A patch of protein surface that mixes exposed hydrophobic side chains with acids and bases poses an awkward problem: a binder has to cover the greasy parts without stranding the charged ones away from water. Here the patch belongs to the death domain-containing protein CRADD (isoform X3) of the channel catfish, Ictalurus punctatus, and the binder is a 114-residue nanobody. Every structure and change in binding below is a computed prediction, not an experimental observation.

The target sequence: MEPKHRDLLRAQRLHLCEQLVVDETIVQYLYQEDILTEGQVEEIQSQKSNKNKTLLLLSILPNRGPNAFNVFVQSLEQDFPWIKEKLLLLADEDEQDGGRGTELSNTTGEQNSPSACFEATGVSFGDSV

The starting nanobody: DVQLQESGGGLVQAGGSLRLSCAASGSNEPIPIWGWWRQAPGKEREFVARIEDGEDIELADSVKGRFTISIDSAENTLALQMNRLKPEDTAVYYCFAKARSSYWGQGTQVTVSS

The predicted pose of the binder on its target:
């Protein structure tokens, strides 16, 4: 996976954990296109929750070759087309304008923990406000 | 193949309450994940609430403490209780169900007047 796409998926990790439901359409398309191995499909399917499926998928994709990002965004077309379009827009903005990377980074991209996604039901600001 | 039908949308004053319902039909396939997304004019569709295996509930931060998601397994029906509604909650609300595949409802309009 290209560094720009790897960095983008890392920056969007918590958002994807909230917004995305990893279903058979996504998983089987990634398998069909040789992004996931049979063992990786089984590992994702064995996860007990959608959060864990999503986190595991996002951990595998960066290591699945140069086409992994494009195939992943295509897998979203049927049921999450707005997420596909956002990811493509953000990837294109980084290529054309390095200034937009600032919006993604200063409070969320570097300093957010994957653990925050795990505990979205108890995340602080809902309680405070 | 699962078909989803939302109901319970409408116009309500700020501070009021609405209860959305979504009935699933067309298959006896188990539905481990149910949810609600919403879309305000000119905005992207956004997550509101999700319930997994009838127990694991997640709510968007913007609705925590105001919205409650529940399932009636006997009726195969998802509900969203919306309390202390704000104008910012104005949107089309979409029912979501994940069986083996994902399914979306047609949406129901919720309008909160000030």
């Amino acid at each position: 996976m290209e560094p720009k796409h790897r960095d983008l998926l890392r920056a969007q990790r918590l958002h994807l954990c909230e917004q995305l439901v990893v279903d058979e359409t996504i998983v089987q398309y990634l398998y069909q296109e040789d992004i996931l191995t049979e063992g990786q499909v089984e590992e994702i399917q064995s996860q007990k929750s959608n959060k864990n499926k999503t986190l595991l998928l996002l951990s595998i994709l960066p290591n699945r070759g140069p086409n992994a990002f494009n195939v992943f965004v295509q897998s979203l077309e049927q049921d999450f087309p707005w997420i596909k379009e956002k990811l493509l827009l953000l990837a294109d903005e980084d290529e054309q304008d390095g200034g937009r990377g600032t919006e993604l980074s200063n409070t969320t991209g570097e300093q957010n923990s994957p653990s925050a996604c795990f505990e979205a039901t108890g995340v602080s600001f809902g309680d405070s406000v | 193949d699962v078909q989803l039908q939302e109901s319970g949308g409408g116009l309500v004053q700020a501070g009021g309450s609405l209860r959305l319902s979504c009935a699933a039909s067309g298959s006896n396939e188990p539905i481990p994940i149910w949810g609600w997304w919403r879309q305000a004019p000119g905005k992207e569709r956004e997550f509101v609430a999700r319930i997994e295996d009838g127990e694991d509930i997640e709510l968007a931060d913007s609705v925590k403490g105001r919205f409650t998601i529940s399932i009636d397994s006997a009726e195969n029906t998802l509900a969203l209780q919306m309390n202390r509604l704000k104008p910012e909650d104005t949107a089309v609300y979409y029912c979501f169900a994940k069986a083996r595949s994902s399914y979306w409802g047609q949406g129901t309009q919720v309008t909160v007047s000030s």

Residues are numbered sequentially along each chain, not by an antibody scheme. At the start, the nanobody's framework residues W37, R45, F47 and W104 lie against the target's E18, Q19, V21, D79, F80 and W82, with CDR2 and CDR3 adding contacts alongside. Each mutant is built on the best design so far and compared with it.

Given E52→D/F96→G/R100→S, the first mutant is expected to fall far short of the starting design in binding. The binder's E52 had touched the target's S49 and hydrogen-bonded to the N50 backbone, F96 had rested on V21 and F80, and R100 had grazed D23 and E24. Now no reliable pose emerges. Losing the ring at 96 could be costly, but three simultaneous swaps obscure the cause.

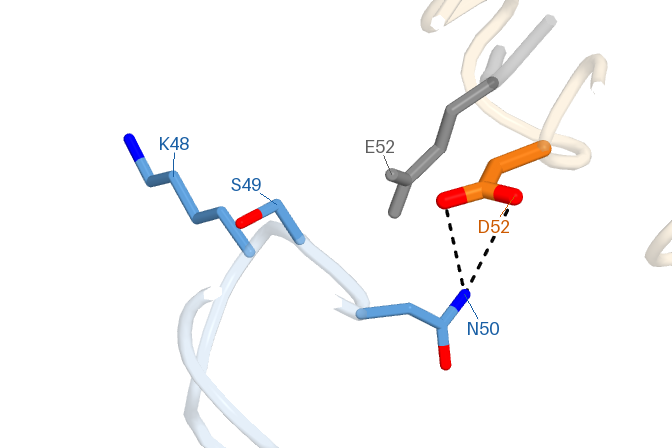
E52→D beside the target's K48, S49 and N50, with the old side chain gray, the new one orange and target residues blue. These views use one predicted model apiece and draw its polar contacts as dashes; the discussion ignores those that don't recur across predictions.

Carrying E52→Q/D53→L/E58→Y, the binder is predicted to attach much less firmly. Three CDR2 acids go at once: Q52 loses the hydrogen bond to the target's N50, L53 gives up a faint touch on K48, and Y58 only brushes A120. The binder shifts and picks up contacts with S49 and D79, but its F96 leaves the target's F80 and its K98 leaves V21.

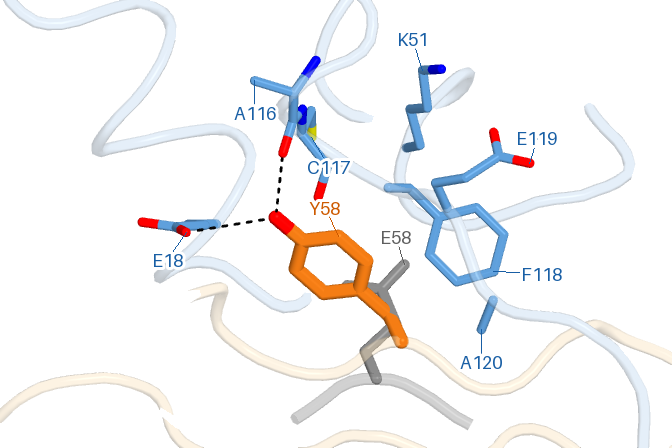
E58→Y with the target's E18, K51 and A116 through A120.

The F96→H mutant is predicted to bind far less avidly than the starting design. In a shifted pose, histidine still reaches the target's V21 but no longer F80. This lone swap suggests that a smaller, more polar ring is a poor substitute between two hydrophobic side chains.

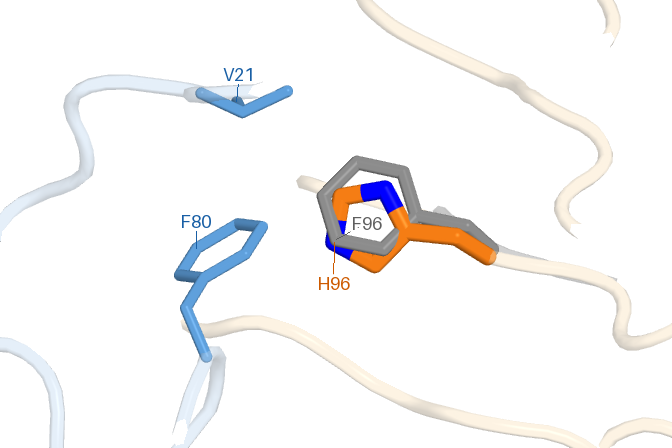
F96→H with the target's V21 and F80.

Given F96→N, expected binding again drops far below that of the starting design. The model cannot settle on a pose. A short, polar amide presumably cannot replace the greasy surface that phenylalanine offers V21 and F80.

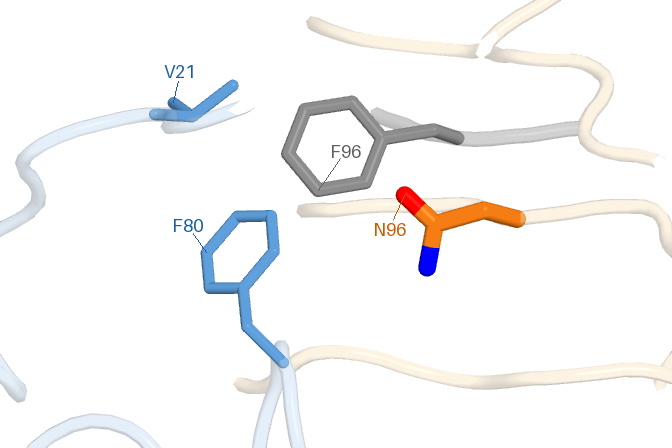
F96→N with the target's V21 and F80.

Carrying R100→G, the binder is predicted to attach more firmly. Arginine had only skimmed the target's D23 and E24, despite their opposite charge. Glycine makes a backbone-to-backbone hydrogen bond with E24, and the binder's K98 gains one to the V22 backbone. Glycine's flexibility and lack of bulk may let CDR3 settle closer. This becomes the best design so far.

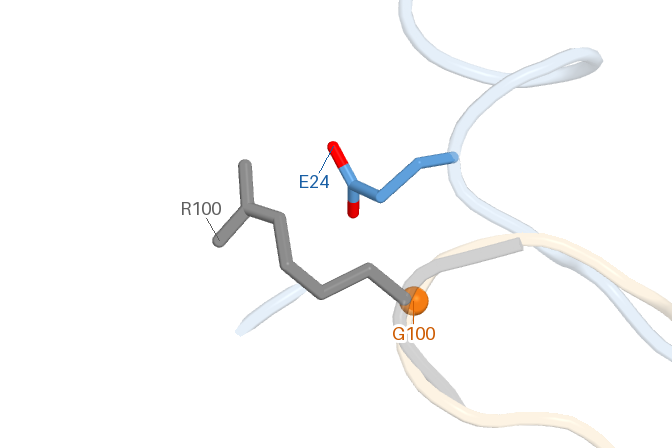
R100→G with the target's E24.

The P32→K/I33→L/K98→N mutant is predicted to bind more avidly than the best design so far. In CDR1, L33 sits against the target's V21 and N50, which isoleucine had only grazed, while position 32 makes no lasting contact either way. N98 keeps V21, gives up D23 and the V22 hydrogen bond, and removes a positive charge near the target's K53. Closer packing or reduced repulsion could explain the gain. All three swaps are carried forward, together with G100.

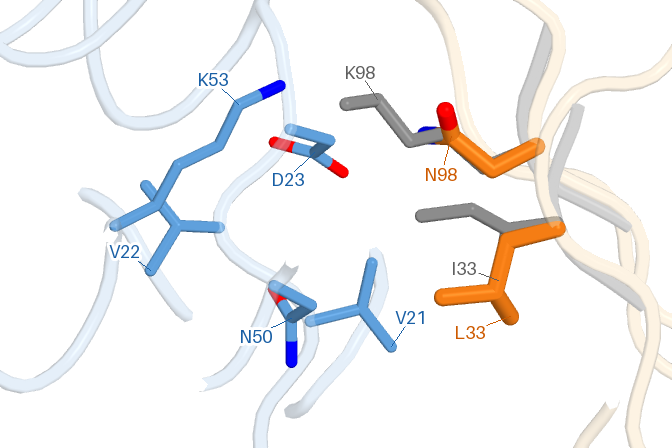
K98→N and I33→L with the target's V21, V22, D23, N50 and K53.

Given S102→W, the mutant is expected to fall well short of the best design so far. Serine had hydrogen-bonded to the target's D23 while nestling against both D23 and D79. With tryptophan there is no dependable pose, probably because a bulky indole fits badly where a small hydroxyl sat between two acids.

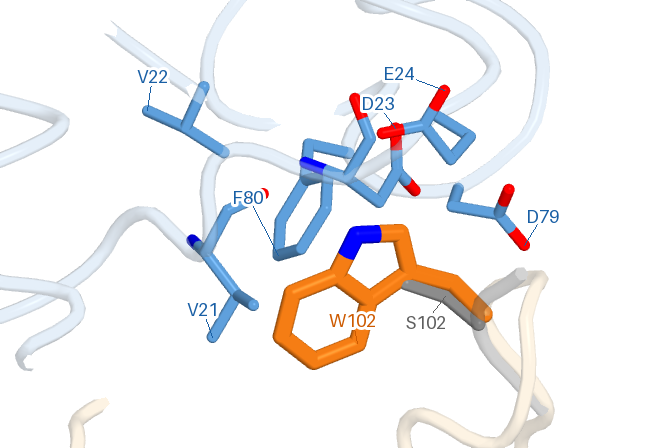
S102→W, laid onto the earlier design's pose, with the target's V21 through E24, D79 and F80.

Carrying L33→N/E52→S/G100→H, the binder is predicted to hold on much less firmly. N33 loses the target's V21 and N50, S52 loses S49 and N50, and H100 merely brushes E24 where glycine had a backbone hydrogen bond. The pose moves, and the binder's N98 also slips off V21. All three CDRs lose contacts, so no one swap can be blamed.

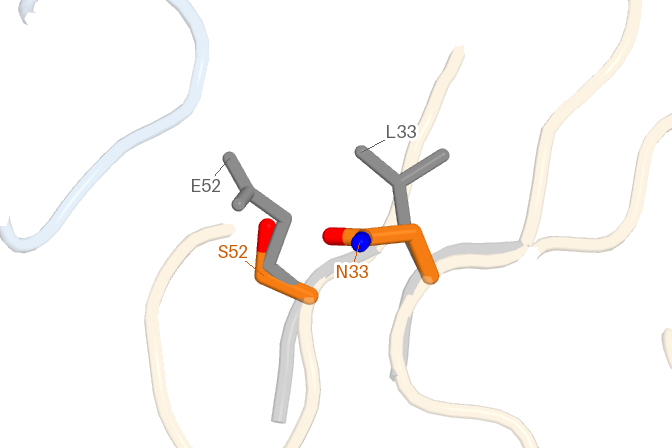
E52→S and L33→N, with the old binder laid onto the new pose and no target residue close enough to draw.

The K32→N/W34→I/S101→R mutant is expected to bind about as well as the best design so far. None of the original residues had a stable contact. After a shift in pose, I34 meets the target's F125 and R101 grazes E24, while N32 stays free. The new contacts bring no net gain, and the swaps are not kept.

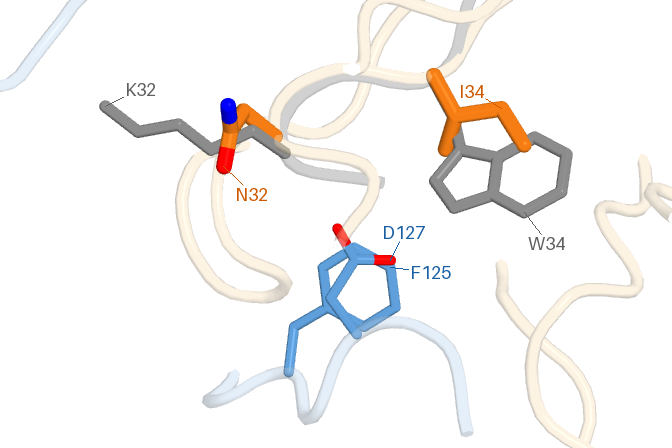
K32→N and W34→I, with the old binder laid onto the new pose, and the target's F125 and D127.

Given L33→G/F96→M/S102→H, expected binding falls far below that of the best design so far. No convincing pose remains. The replaced residues had covered the target's V21, N50, F80, D23 and D79. The result fits the earlier losses at binder positions 96 and 102, though it cannot tell us how methionine alone would fare.

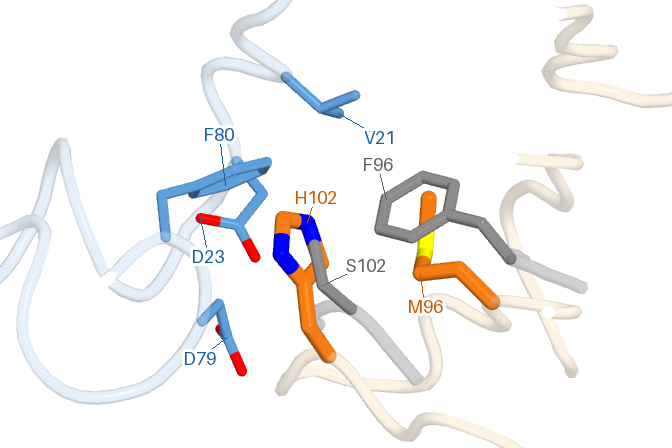
S102→H and F96→M with the target's V21, D23, D79 and F80.

Carrying K32→N alone, the binder is predicted to attach about as firmly as before. The pose shifts, but neither residue steadily engages the target. The lysine acquired earlier therefore seems dispensable, although it stays in the design.

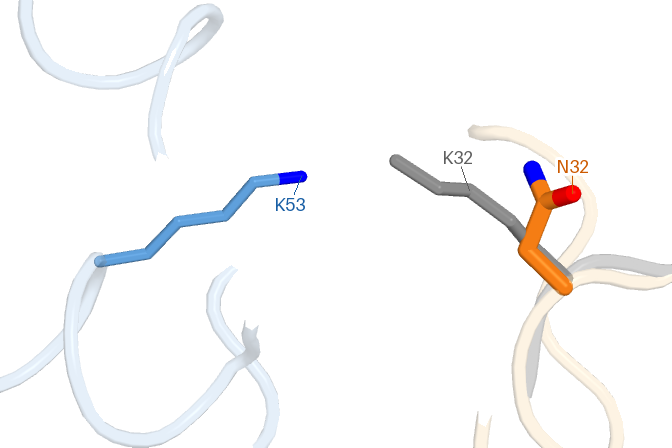
K32→N with the target's K53.

The S101→L mutant is predicted to bind about as avidly as the best design so far. Serine had no regular partner, and leucine, in a shifted pose, only skims the target's E24 and T25. These polar neighbors probably offer a greasy side chain little to grip.

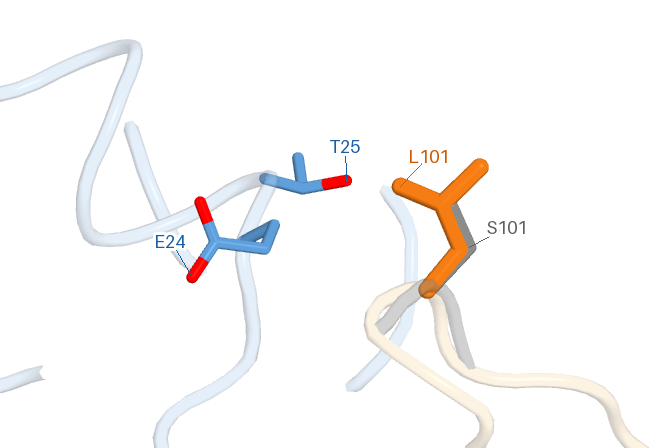
S101→L with the target's E24 and T25.

Given E55→V, the mutant is expected to roughly equal the best design so far. Neither side chain holds a contact with the target, which may be why this CDR2 acid can go without apparent cost.

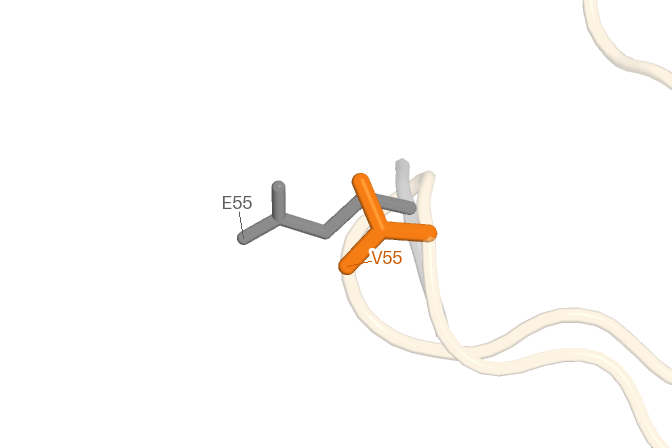
E55→V, with no target residue close enough to draw.

Carrying P30→G/L33→I/S101→T, the binder is predicted to attach with much the same firmness. Positions 30 and 101 remain unengaged, while isoleucine loosens the contact with the target's V21 and N50. Unless the other swaps compensate, leucine's closer packing matters little. That points tentatively to K98→N as the source of the earlier gain, though it is never tested alone.

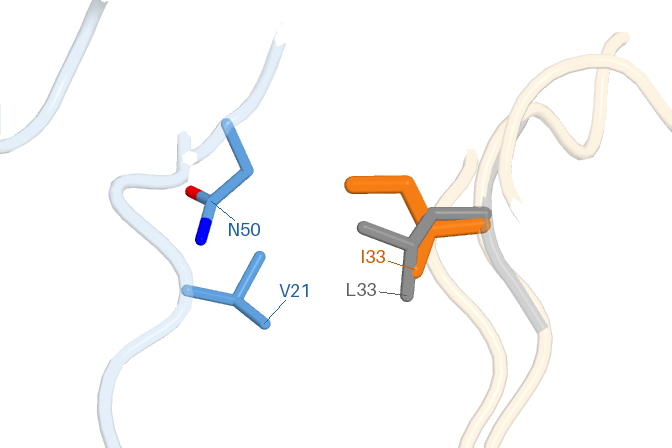
L33→I with the target's V21 and N50.

The P30→S mutant is expected to bind about as well as the best design so far. This CDR1 position has no lasting target contact before or after, and proline's rigidity appears unnecessary here.

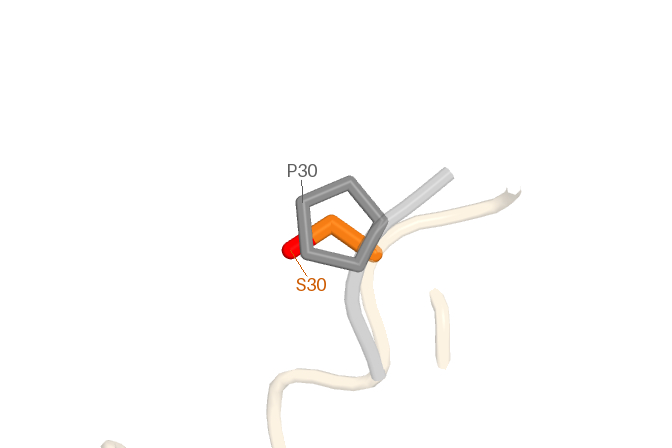
P30→S, with the old binder laid onto the new pose and no target residue close enough to draw.

Given L33→I/D53→T/S102→L, the mutant is expected to fall far short of the best design so far. I33 retains the target's V21 and N50, and T53 loses a slight touch on K48. L102 lies against V21, D79 and F80 but cannot make serine's hydrogen bond to D23.

The binder repositions, gaining a salt bridge from its E58 to the target's K51. Its W37 trades V21 and a hydrogen bond to the Q19 backbone for packing against Q19 and W82, and its R45 loses the hydrogen bond to W82. The leucine at 102 is a plausible but unproven cause of the disruption.

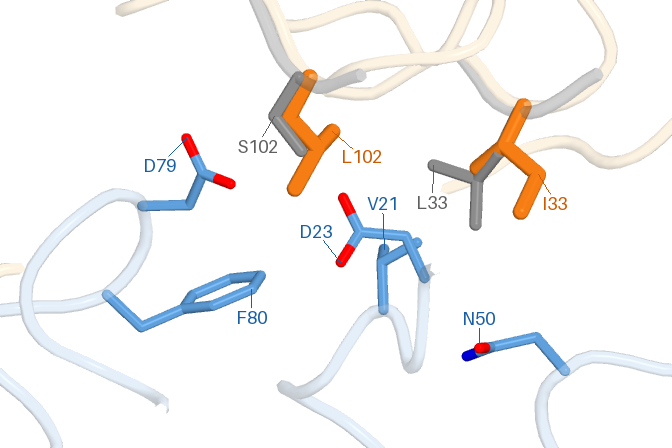
S102→L and L33→I, with the old binder laid onto the new pose, and the target's V21, D23, N50, D79 and F80.

The best design overall carries P32→K/I33→L/K98→N/R100→G. It is predicted to bind far better than the starting nanobody, with a confidently modelled interface.

Its sequence: DVQLQESGGGLVQAGGSLRLSCAASGSNEPIKLWGWWRQAPGKEREFVARIEDGEDIELADSVKGRFTISIDSAENTLALQMNRLKPEDTAVYYCFANAGSSYWGQGTQVTVSS

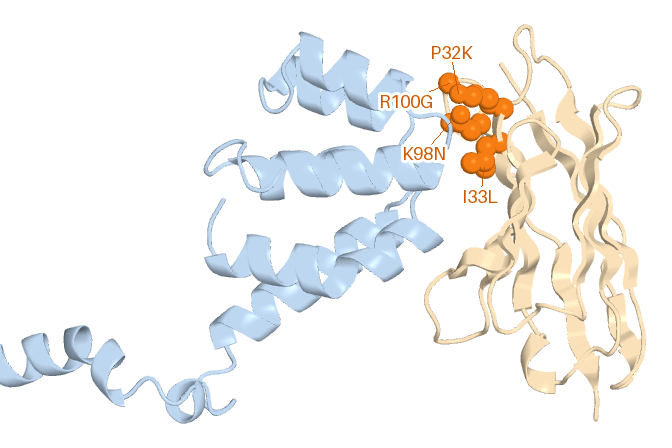
The final complex, with the target pale blue, the binder pale orange and the side chains that differ from the start as orange spheres.

For this target, the predictions favor a hydrophobic center bordered by hydrogen bonds, many involving backbone atoms. The binder's F96 spans the target's V21 and F80, with W37, N98 and a leucine or isoleucine at 33 also covering V21. The framework, never varied here, supplies much of the rest: F47 on the target's E18 and Q19, R45 on W82, W104 on D79, F80 and W82, and E44 in a salt bridge with K86.

Around that center, the model prefers glycine at binder position 100 to pair with the E24 backbone, and a small hydroxyl at 102 for D23. A neutral residue at 98, near the target's K53, may help. In CDR2, R50 bonds to the E18 backbone and E52 to that of N50. E52 looks worth keeping, though it is only ever changed alongside other residues.

The swaps that the predictions disfavor most clearly are smaller, polar residues at 96 and bulky ones at 102. Binder positions 30, 32, 55 and 101 tolerate the substitutions tried, but glancing new contacts at the rim bring no predicted gain.